The target is a lipocalin family protein from Hymenobacter, possibly a single domain of it. Its site spans strands and neighbouring loops, with hydrophobic side chains among charged and polar ones.

Target sequence: MKQLEGTWLNSHEENAGDTLVYRPNTYRFPPARGRTGFAFKEYGRFEQFDIAPTDGLAGRPGTWVIEGNSLNKVRIHLNEGPEPDYDLEVISLKNKILKLRKLPVEKSR

Starting binder, a nanobody (VHH): QLQLVESGGGLVQAGGSMRLSCAASRNIDDVFMGWHRQAPGKQRELVAKITVLGTYYADSVKGRFTISRDNTKNTVYLQMNSLKVEDTAVYYCAAQPFEEDDIYWGQGTQVTVSS

This is the structural model for those sequences.
């Protein structure tokens, strides 16, 4: 099912090592100056939020595709900017808590 | 420990249909699931998987195969329609529980498509 669709904000207080924790934007977060995050949208659309949404700024648009050789990876391409493509490895999605790792695409060495 | 048992394979004529089942030894709500196959003399290849973003199919089976799951029965299915001789292979269920790096495999079920 498409449980990952929607807007996810980083719960940095819960991060552990290279595991990043995200919760829905509807979660009652502790106060913070702003939270990074992302949204998975229909038709392979993706947004990355590098700045808090308080000034009405839309996220940085891109695309997501299911990575074909793994059970748990999604490949992200941002439409503009210098950043290379990256993978999000979904470690778990349970009770609206998303745990993932951000990986560079070049991991075969 | 996760055990997987495939069933439903056998002999079928080209153009026919077949449904494979994969029964898991535990609840699969928090398990990534997929199907792979291995034809004689070839490497094992991904056929279909269920991800948190939806389903994925190899190009060779798109439009003909459908993966689904029934979490109440701890079972994943592969519906195979419009079967071709090239679909002849041993089909393996694959599972990767959340928080784990290892993939668990079933013993496989033979599918043979005759012309």
């Amino acid at each position: 099912m498409k449980q990952l669709e929607g807007t996810w904000l980083n719960s940095h207080e819960e991060n552990a090592g290279d595991t990043l924790v995200y919760r829905p934007n509807t979660y009652r977060f502790p106060p913070a100056r702003g939270r990074t995050g992302f949204a998975f949208k229909e038709y392979g659309r993706f947004e990355q939020f590098d700045i808090a949404p308080t000034d009405g700024l839309a996220g940085r648009p891109g695309t997501w595709v299911i990575e074909g050789n793994s059970l748990n990876k999604v490949r992200i391409h941002l439409n503009e900017g210098p950043e290379p493509d990256y993978d999000l490895e979904v470690i778990s999605l349970k009770n609206k808590i998303l745990k993932l790792r951000k990986l560079p695409v070049e991991k075969s060495r | 420990q996760l055990q997987l048992v495939e069933s439903g394979g056998g002999l079928v004529q080209a153009g026919g249909s077949m449904r494979l089942s994969c029964a898991a030894s535990r609840n699969i709500d928090d398990v990534f699931m997929g199907w792979h196959r291995q034809a004689p003399g070839k490497q094992r290849e991904l056929v279909a998987k269920i991800t948190v973003l939806g389903t994925y199919y190899a190009d060779s089976v798109k439009g003909r195969f459908t993966i689904s799951r029934d979490n109440t029965k701890n079972t994943v299915y592969l519906q195979m329609n419009s079967l071709k001789v090239e679909d002849t292979a041993v089909y393996y269920c694959a599972a990767q529980p959340f928080e784990e790096d290892d993939i668990y495999w079933g013993q496989g079920t033979q599918v043979t498509v005759s012309s």

The structures and binding effects described here are all model predictions, untested by any assay. Numbering runs sequentially along each chain, without an antibody scheme, and every substitution is in the binder.

At the start, binder L53 in CDR2 nestles among target L4, F40, W64, I66 and V74, while CDR3 runs alongside target I91 and S92. This design is the first lead.

## Candidate 1

Problem: What follows from E to Q at position 99, in CDR3?

Solution: The candidate comes out behind in the prediction. Binder E99 hydrogen-bonds with target S92 and the I91 backbone, and forms a salt bridge with target K99. Glutamine is similar in size but neutral, so losing that bridge is a plausible cause, though the new pose is uncertain.

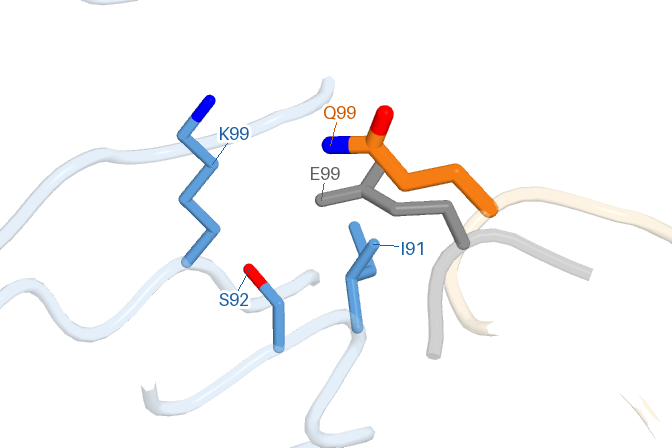
E to Q at position 99, with the old side chain gray, the new one orange and target I91, S92 and K99 blue. Only one of the repeated predictions is pictured each time, with dashes for its possible hydrogen bonds; the discussion ignores those that don't recur across predictions.

## Candidate 2

Problem: How does V to F at position 52, in CDR2, fare?

Solution: It is far superior by the score and becomes the current lead. Valine touches target L4, V90 and L93 and makes a backbone hydrogen bond with Q3. Phenylalanine keeps these, adding contact with target Q3 and a backbone bond with L4, although binder F32 loses target L71. The larger ring probably fills this hydrophobic patch more completely.

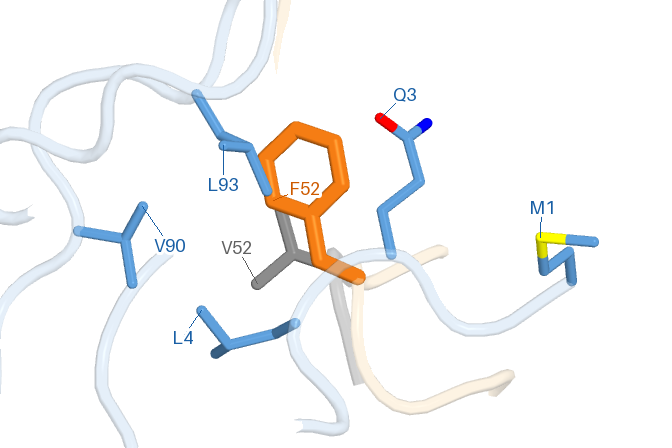
V to F at position 52, beside target Q3, L4, V90 and L93.

## Candidate 3

Problem: What does F to N at position 52 do?

Solution: The modelled interaction gets much weaker. Asparagine hydrogen-bonds with target Q3 and the L93 backbone but gives up the packing against L4, V90 and L93. Elsewhere, binder K49 trades its bonds to target E67 and S70 for one to L71. The new polar contacts apparently cannot replace the buried ring.

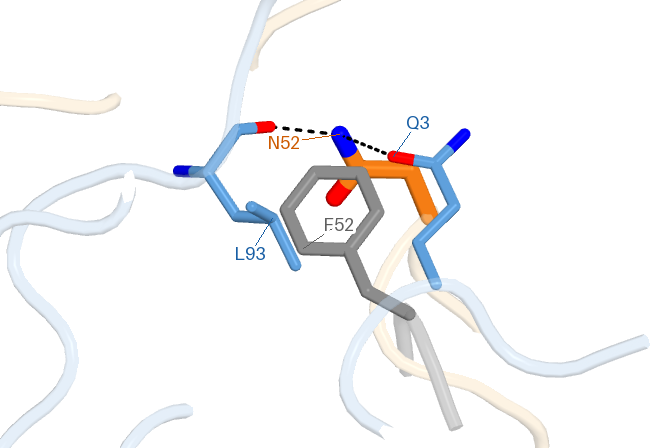
F to N at position 52 near target Q3 and L93, with the old binder overlaid on the new pose.

## Candidate 4

Problem: What is the effect of A to I at position 95, in CDR3?

Solution: The substitution is expected to enhance affinity, and joins F52 in the current lead. Either residue only grazes target L71. However, binder F32 and I103 gain contact with that leucine, and binder D30 with target K94, so the added bulk may act indirectly by positioning its neighbours.

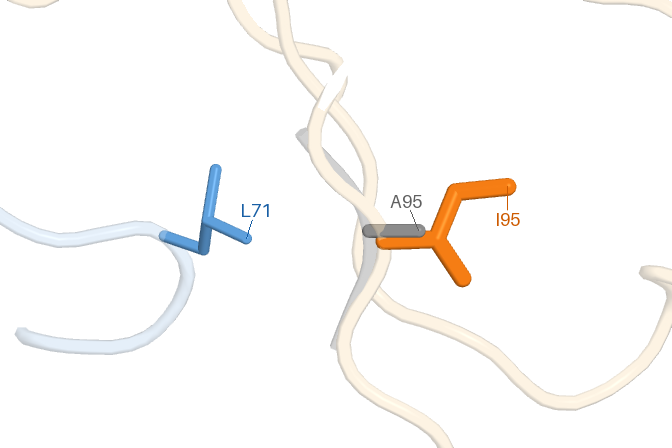
A to I at position 95, beside target L71.

## Candidate 5

Problem: How does F to S at position 52 compare with the current lead?

Solution: It comes out far behind in the prediction. Serine keeps the backbone bond with target Q3 but loses the one with L4, along with the ring's packing against Q3, V90 and L93. It seems too small and polar here, despite added contacts from binder F98 and E99.

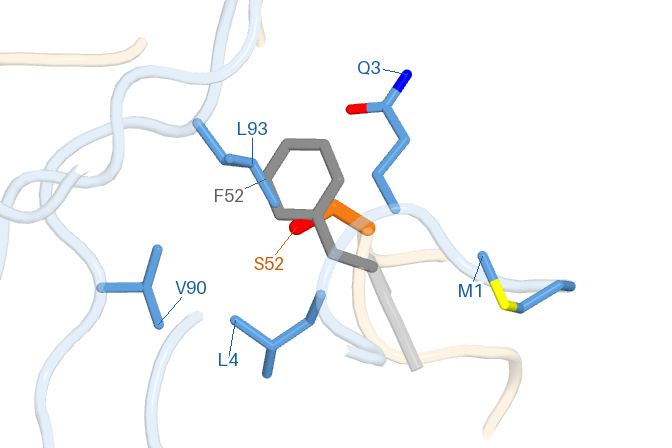
F to S at position 52, with target Q3, L4, V90 and L93.

## Candidate 6

Problem: What happens with F to N at position 98, in CDR3?

Solution: This is expected to reduce affinity sharply. Binder F98 lies against target S92, offering a broad surface that a small amide may be unable to match. The variant cannot be placed reliably, so its contacts are unknown.

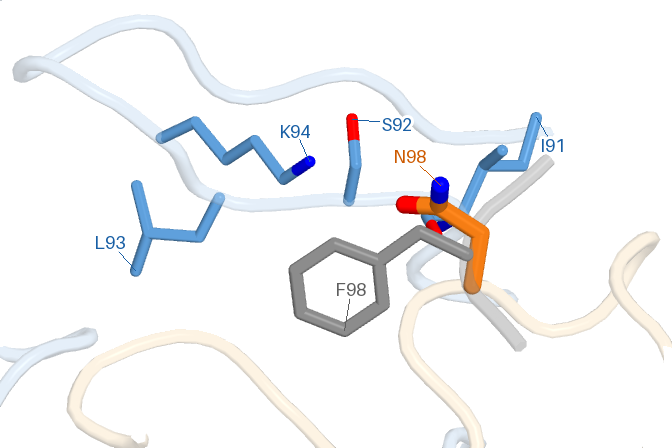
F to N at position 98, beside target I91, S92, L93 and K94.

## Candidate 7

Problem: Where does F to P at position 52 rank?

Solution: By the score, it is far inferior. Proline retains backbone bonds with target Q3 and L4 and touches L4 and L93, but lacks the ring's packing against Q3 and V90. This suggests that backbone bonding needs a side chain with enough reach to support it.

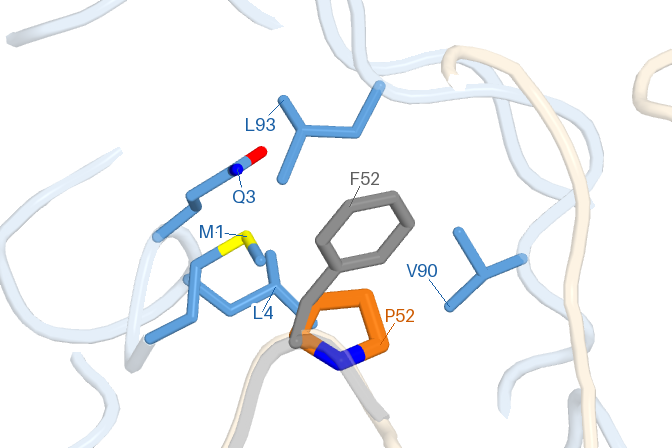
F to P at position 52, near target Q3, L4, V90 and L93.

## Candidate 8

Problem: What comes of F to I at position 52?

Solution: The modelled interaction becomes much weaker. Isoleucine contacts target L4, V90 and L93, but loses the packing against Q3 and the backbone bonds with Q3 and L4. Hydrophobicity alone appears insufficient; a flat ring may fit in a way that this branched chain cannot.

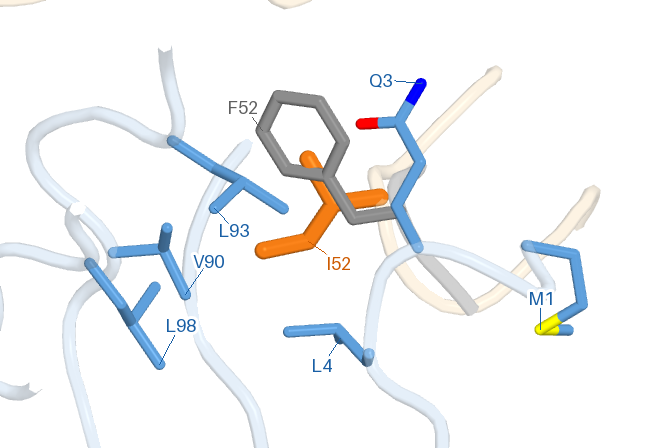
F to I at position 52, among target Q3, L4, V90, L93 and L98.

## Candidate 9

Problem: How does F to H at position 32, in CDR1, fare?

Solution: The prediction puts it far behind. Binder F32 rests against target L71, N72, V90 and I91, a mostly nonpolar group. Histidine's smaller, more polar ring probably suits it less, although no dependable pose is available to confirm this.

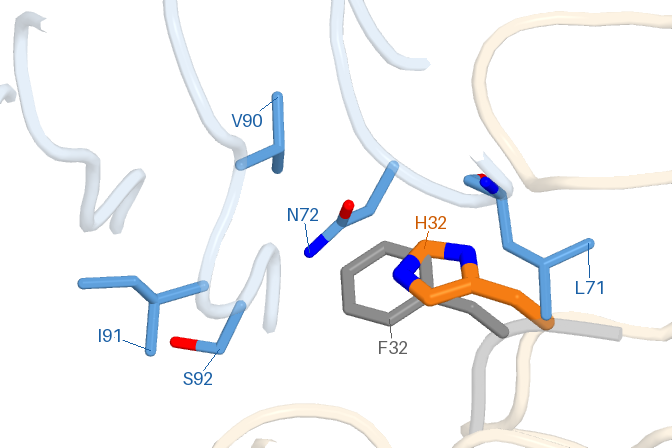
F to H at position 32, with target L71, N72, V90 and I91.

## Candidate 10

Problem: What does I to M at position 103, in CDR3, do?

Solution: The candidate is inferior by the score. Both side chains touch target L71, and binder F52 even gains contact with target L4. The contacts do not explain the result, though flexible methionine may cost more to hold in place.

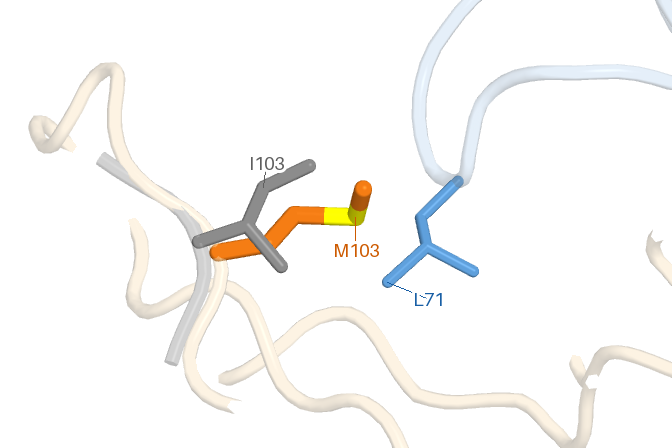
I to M at position 103, beside target L71.

## Candidate 11

Problem: What follows from K to H at position 49, in CDR2?

Solution: A large reduction in affinity is expected. Lysine hydrogen-bonds to the backbone of target E67 and S70. Histidine touches target I66 and L71 but makes neither bond, and binder L46, T51 and F52 lose some contacts, although F52 gains target L4. Reaching this loop seems to require lysine's long chain and terminal amine.

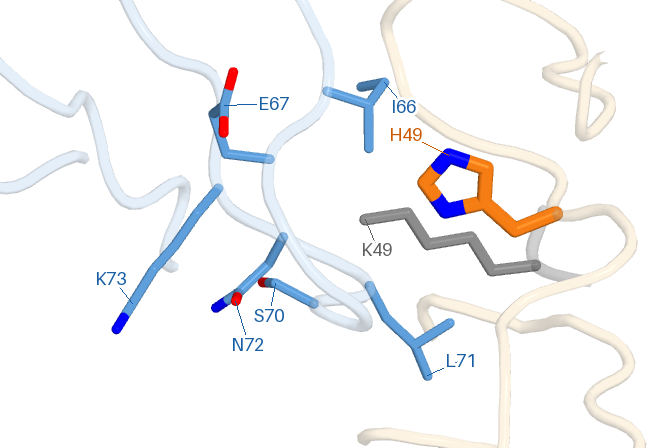
K to H at position 49, near target I66, E67, S70 and L71.

## Candidate 12

Problem: What is the effect of G to Y at position 54, in CDR2?

Solution: The candidate falls far behind in the prediction. Glycine only brushes target K2 and I66, and the tyrosine variant's placement is uncertain. There may be no room for a ring, or the loop may need glycine's backbone freedom.

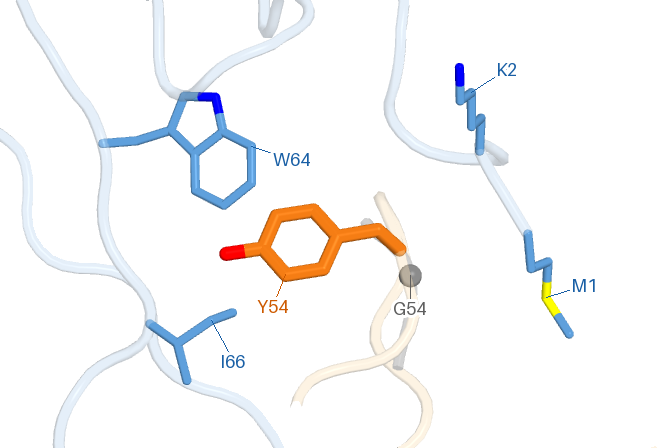
G to Y at position 54, with target M1, K2, W64 and I66.

## Candidate 13

Problem: How does F to T at position 52 compare?

Solution: It is far inferior to the current lead by the score. Threonine keeps the backbone bond with target L4 and contact with L93, but loses Q3 and V90. Its short, partly polar side chain probably covers too little of the patch.

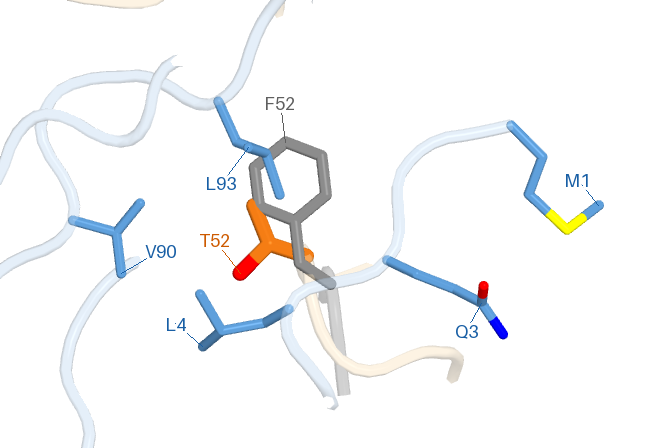
F to T at position 52, beside target Q3, L4, V90 and L93.

## Candidate 14

Problem: What happens with E to Y at position 99?

Solution: The modelled interaction gets far weaker, and the pose is unresolved. Like glutamine, tyrosine lacks the charge that pairs with target K99. Its bulk might also disturb the hydrogen bonds to target I91 and S92, which could explain the larger penalty.

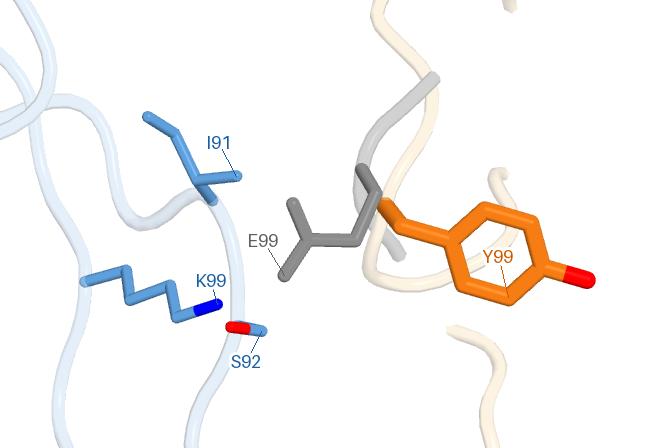
E to Y at position 99 near target I91, S92 and K99, with the variant overlaid on the earlier design's pose.

## Candidate 15

Problem: Where does F to L at position 98 rank?

Solution: It ranks far behind in the prediction, with no trustworthy pose to inspect. Nonpolar leucine and polar asparagine both fall short, which suggests that the contact with target S92 depends on the ring's size or flatness.

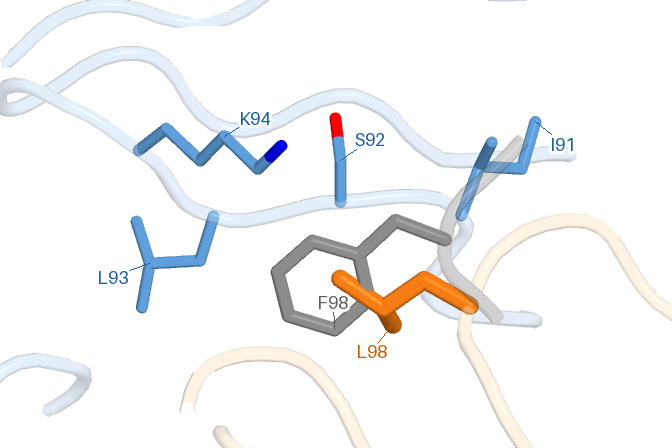
F to L at position 98, with target I91, S92, L93 and K94.

## Candidate 16

Problem: What comes of D to W at position 101, in CDR3?

Solution: The substitution is expected to reduce affinity greatly. In the current lead, binder D101 forms a salt bridge with target R101. Tryptophan removes the charge and adds bulk; either could be responsible, and its position remains uncertain.

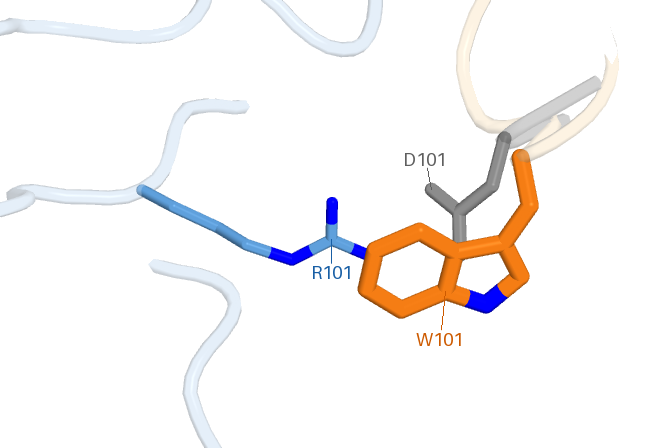
D to W at position 101 near target R101, with the variant overlaid on the earlier design's pose.

## Candidate 17

Problem: What does F to A at position 52 do?

Solution: It makes the modelled interaction much weaker. Alanine preserves the backbone bonds with target Q3 and L4 and touches L4, yet reaches neither V90 nor L93. Since those bonds survive, the missing side-chain packing is the likely cause.

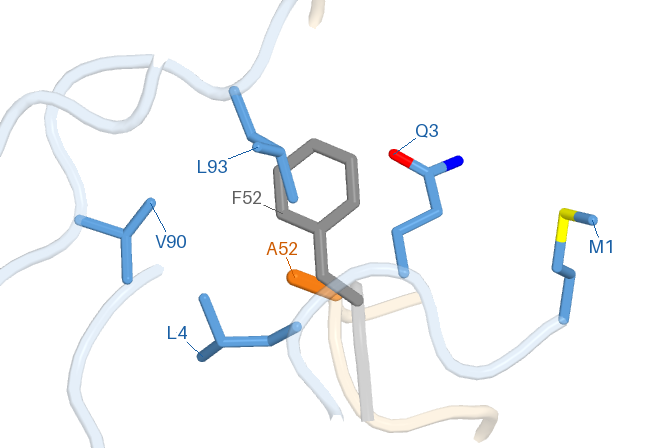
F to A at position 52, near target Q3, L4, V90 and L93.

## Candidate 18

Problem: How does F to L at position 32 fare?

Solution: This candidate is far inferior by the score. Phenylalanine spans target L71, N72, V90 and I91, while leucine's contacts cannot be assigned with confidence. Together with the histidine result, this suggests that both ring shape and nonpolar character matter.

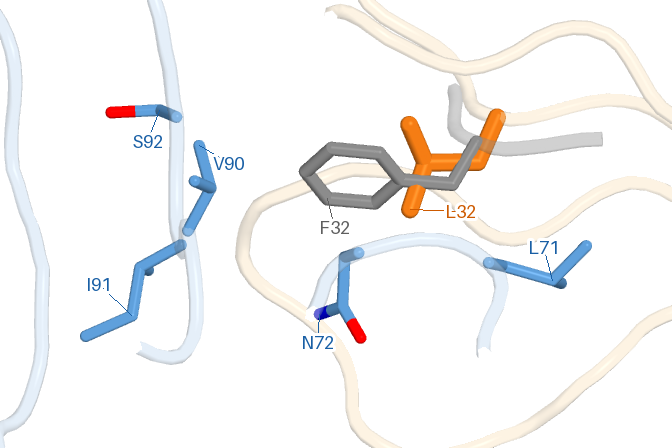
F to L at position 32, beside target L71, N72, V90 and I91.

## What the predictions favor

The best design is candidate 4, which carries V to F at position 52 and A to I at position 95. It comes out far ahead of the start in the prediction, with moderate confidence in its modelled interface.

Final sequence: QLQLVESGGGLVQAGGSMRLSCAASRNIDDVFMGWHRQAPGKQRELVAKITFLGTYYADSVKGRFTISRDNTKNTVYLQMNSLKVEDTAVYYCAIQPFEEDDIYWGQGTQVTVSS

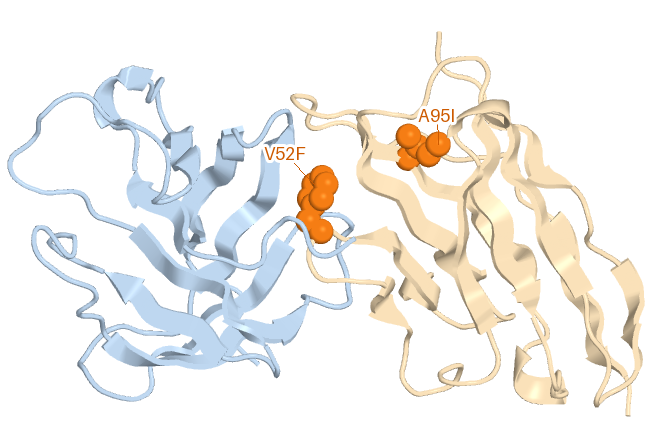
The final complex, with the target pale blue, the binder pale orange and the side chains that differ from the start as orange spheres.

The predictions favor phenylalanine at binder position 52, against target Q3, V90 and L93; at 32, against target L71, N72, V90 and I91; and at 98, against target S92. Near target L71, isoleucine is preferred to alanine at binder position 95 and to methionine at 103. Binder L53 and Y56 also contribute contacts, but alternatives there are untested.

Around this hydrophobic centre, the predictions favor specific polar partners: binder K49 for the backbone of target E67 and S70, binder E99 for target K99, and binder D101 for target R101. They argue against replacing those charged residues with neutral ones, putting a bulky ring in place of binder G54, or exchanging the interface phenylalanines for smaller side chains, even hydrophobic ones.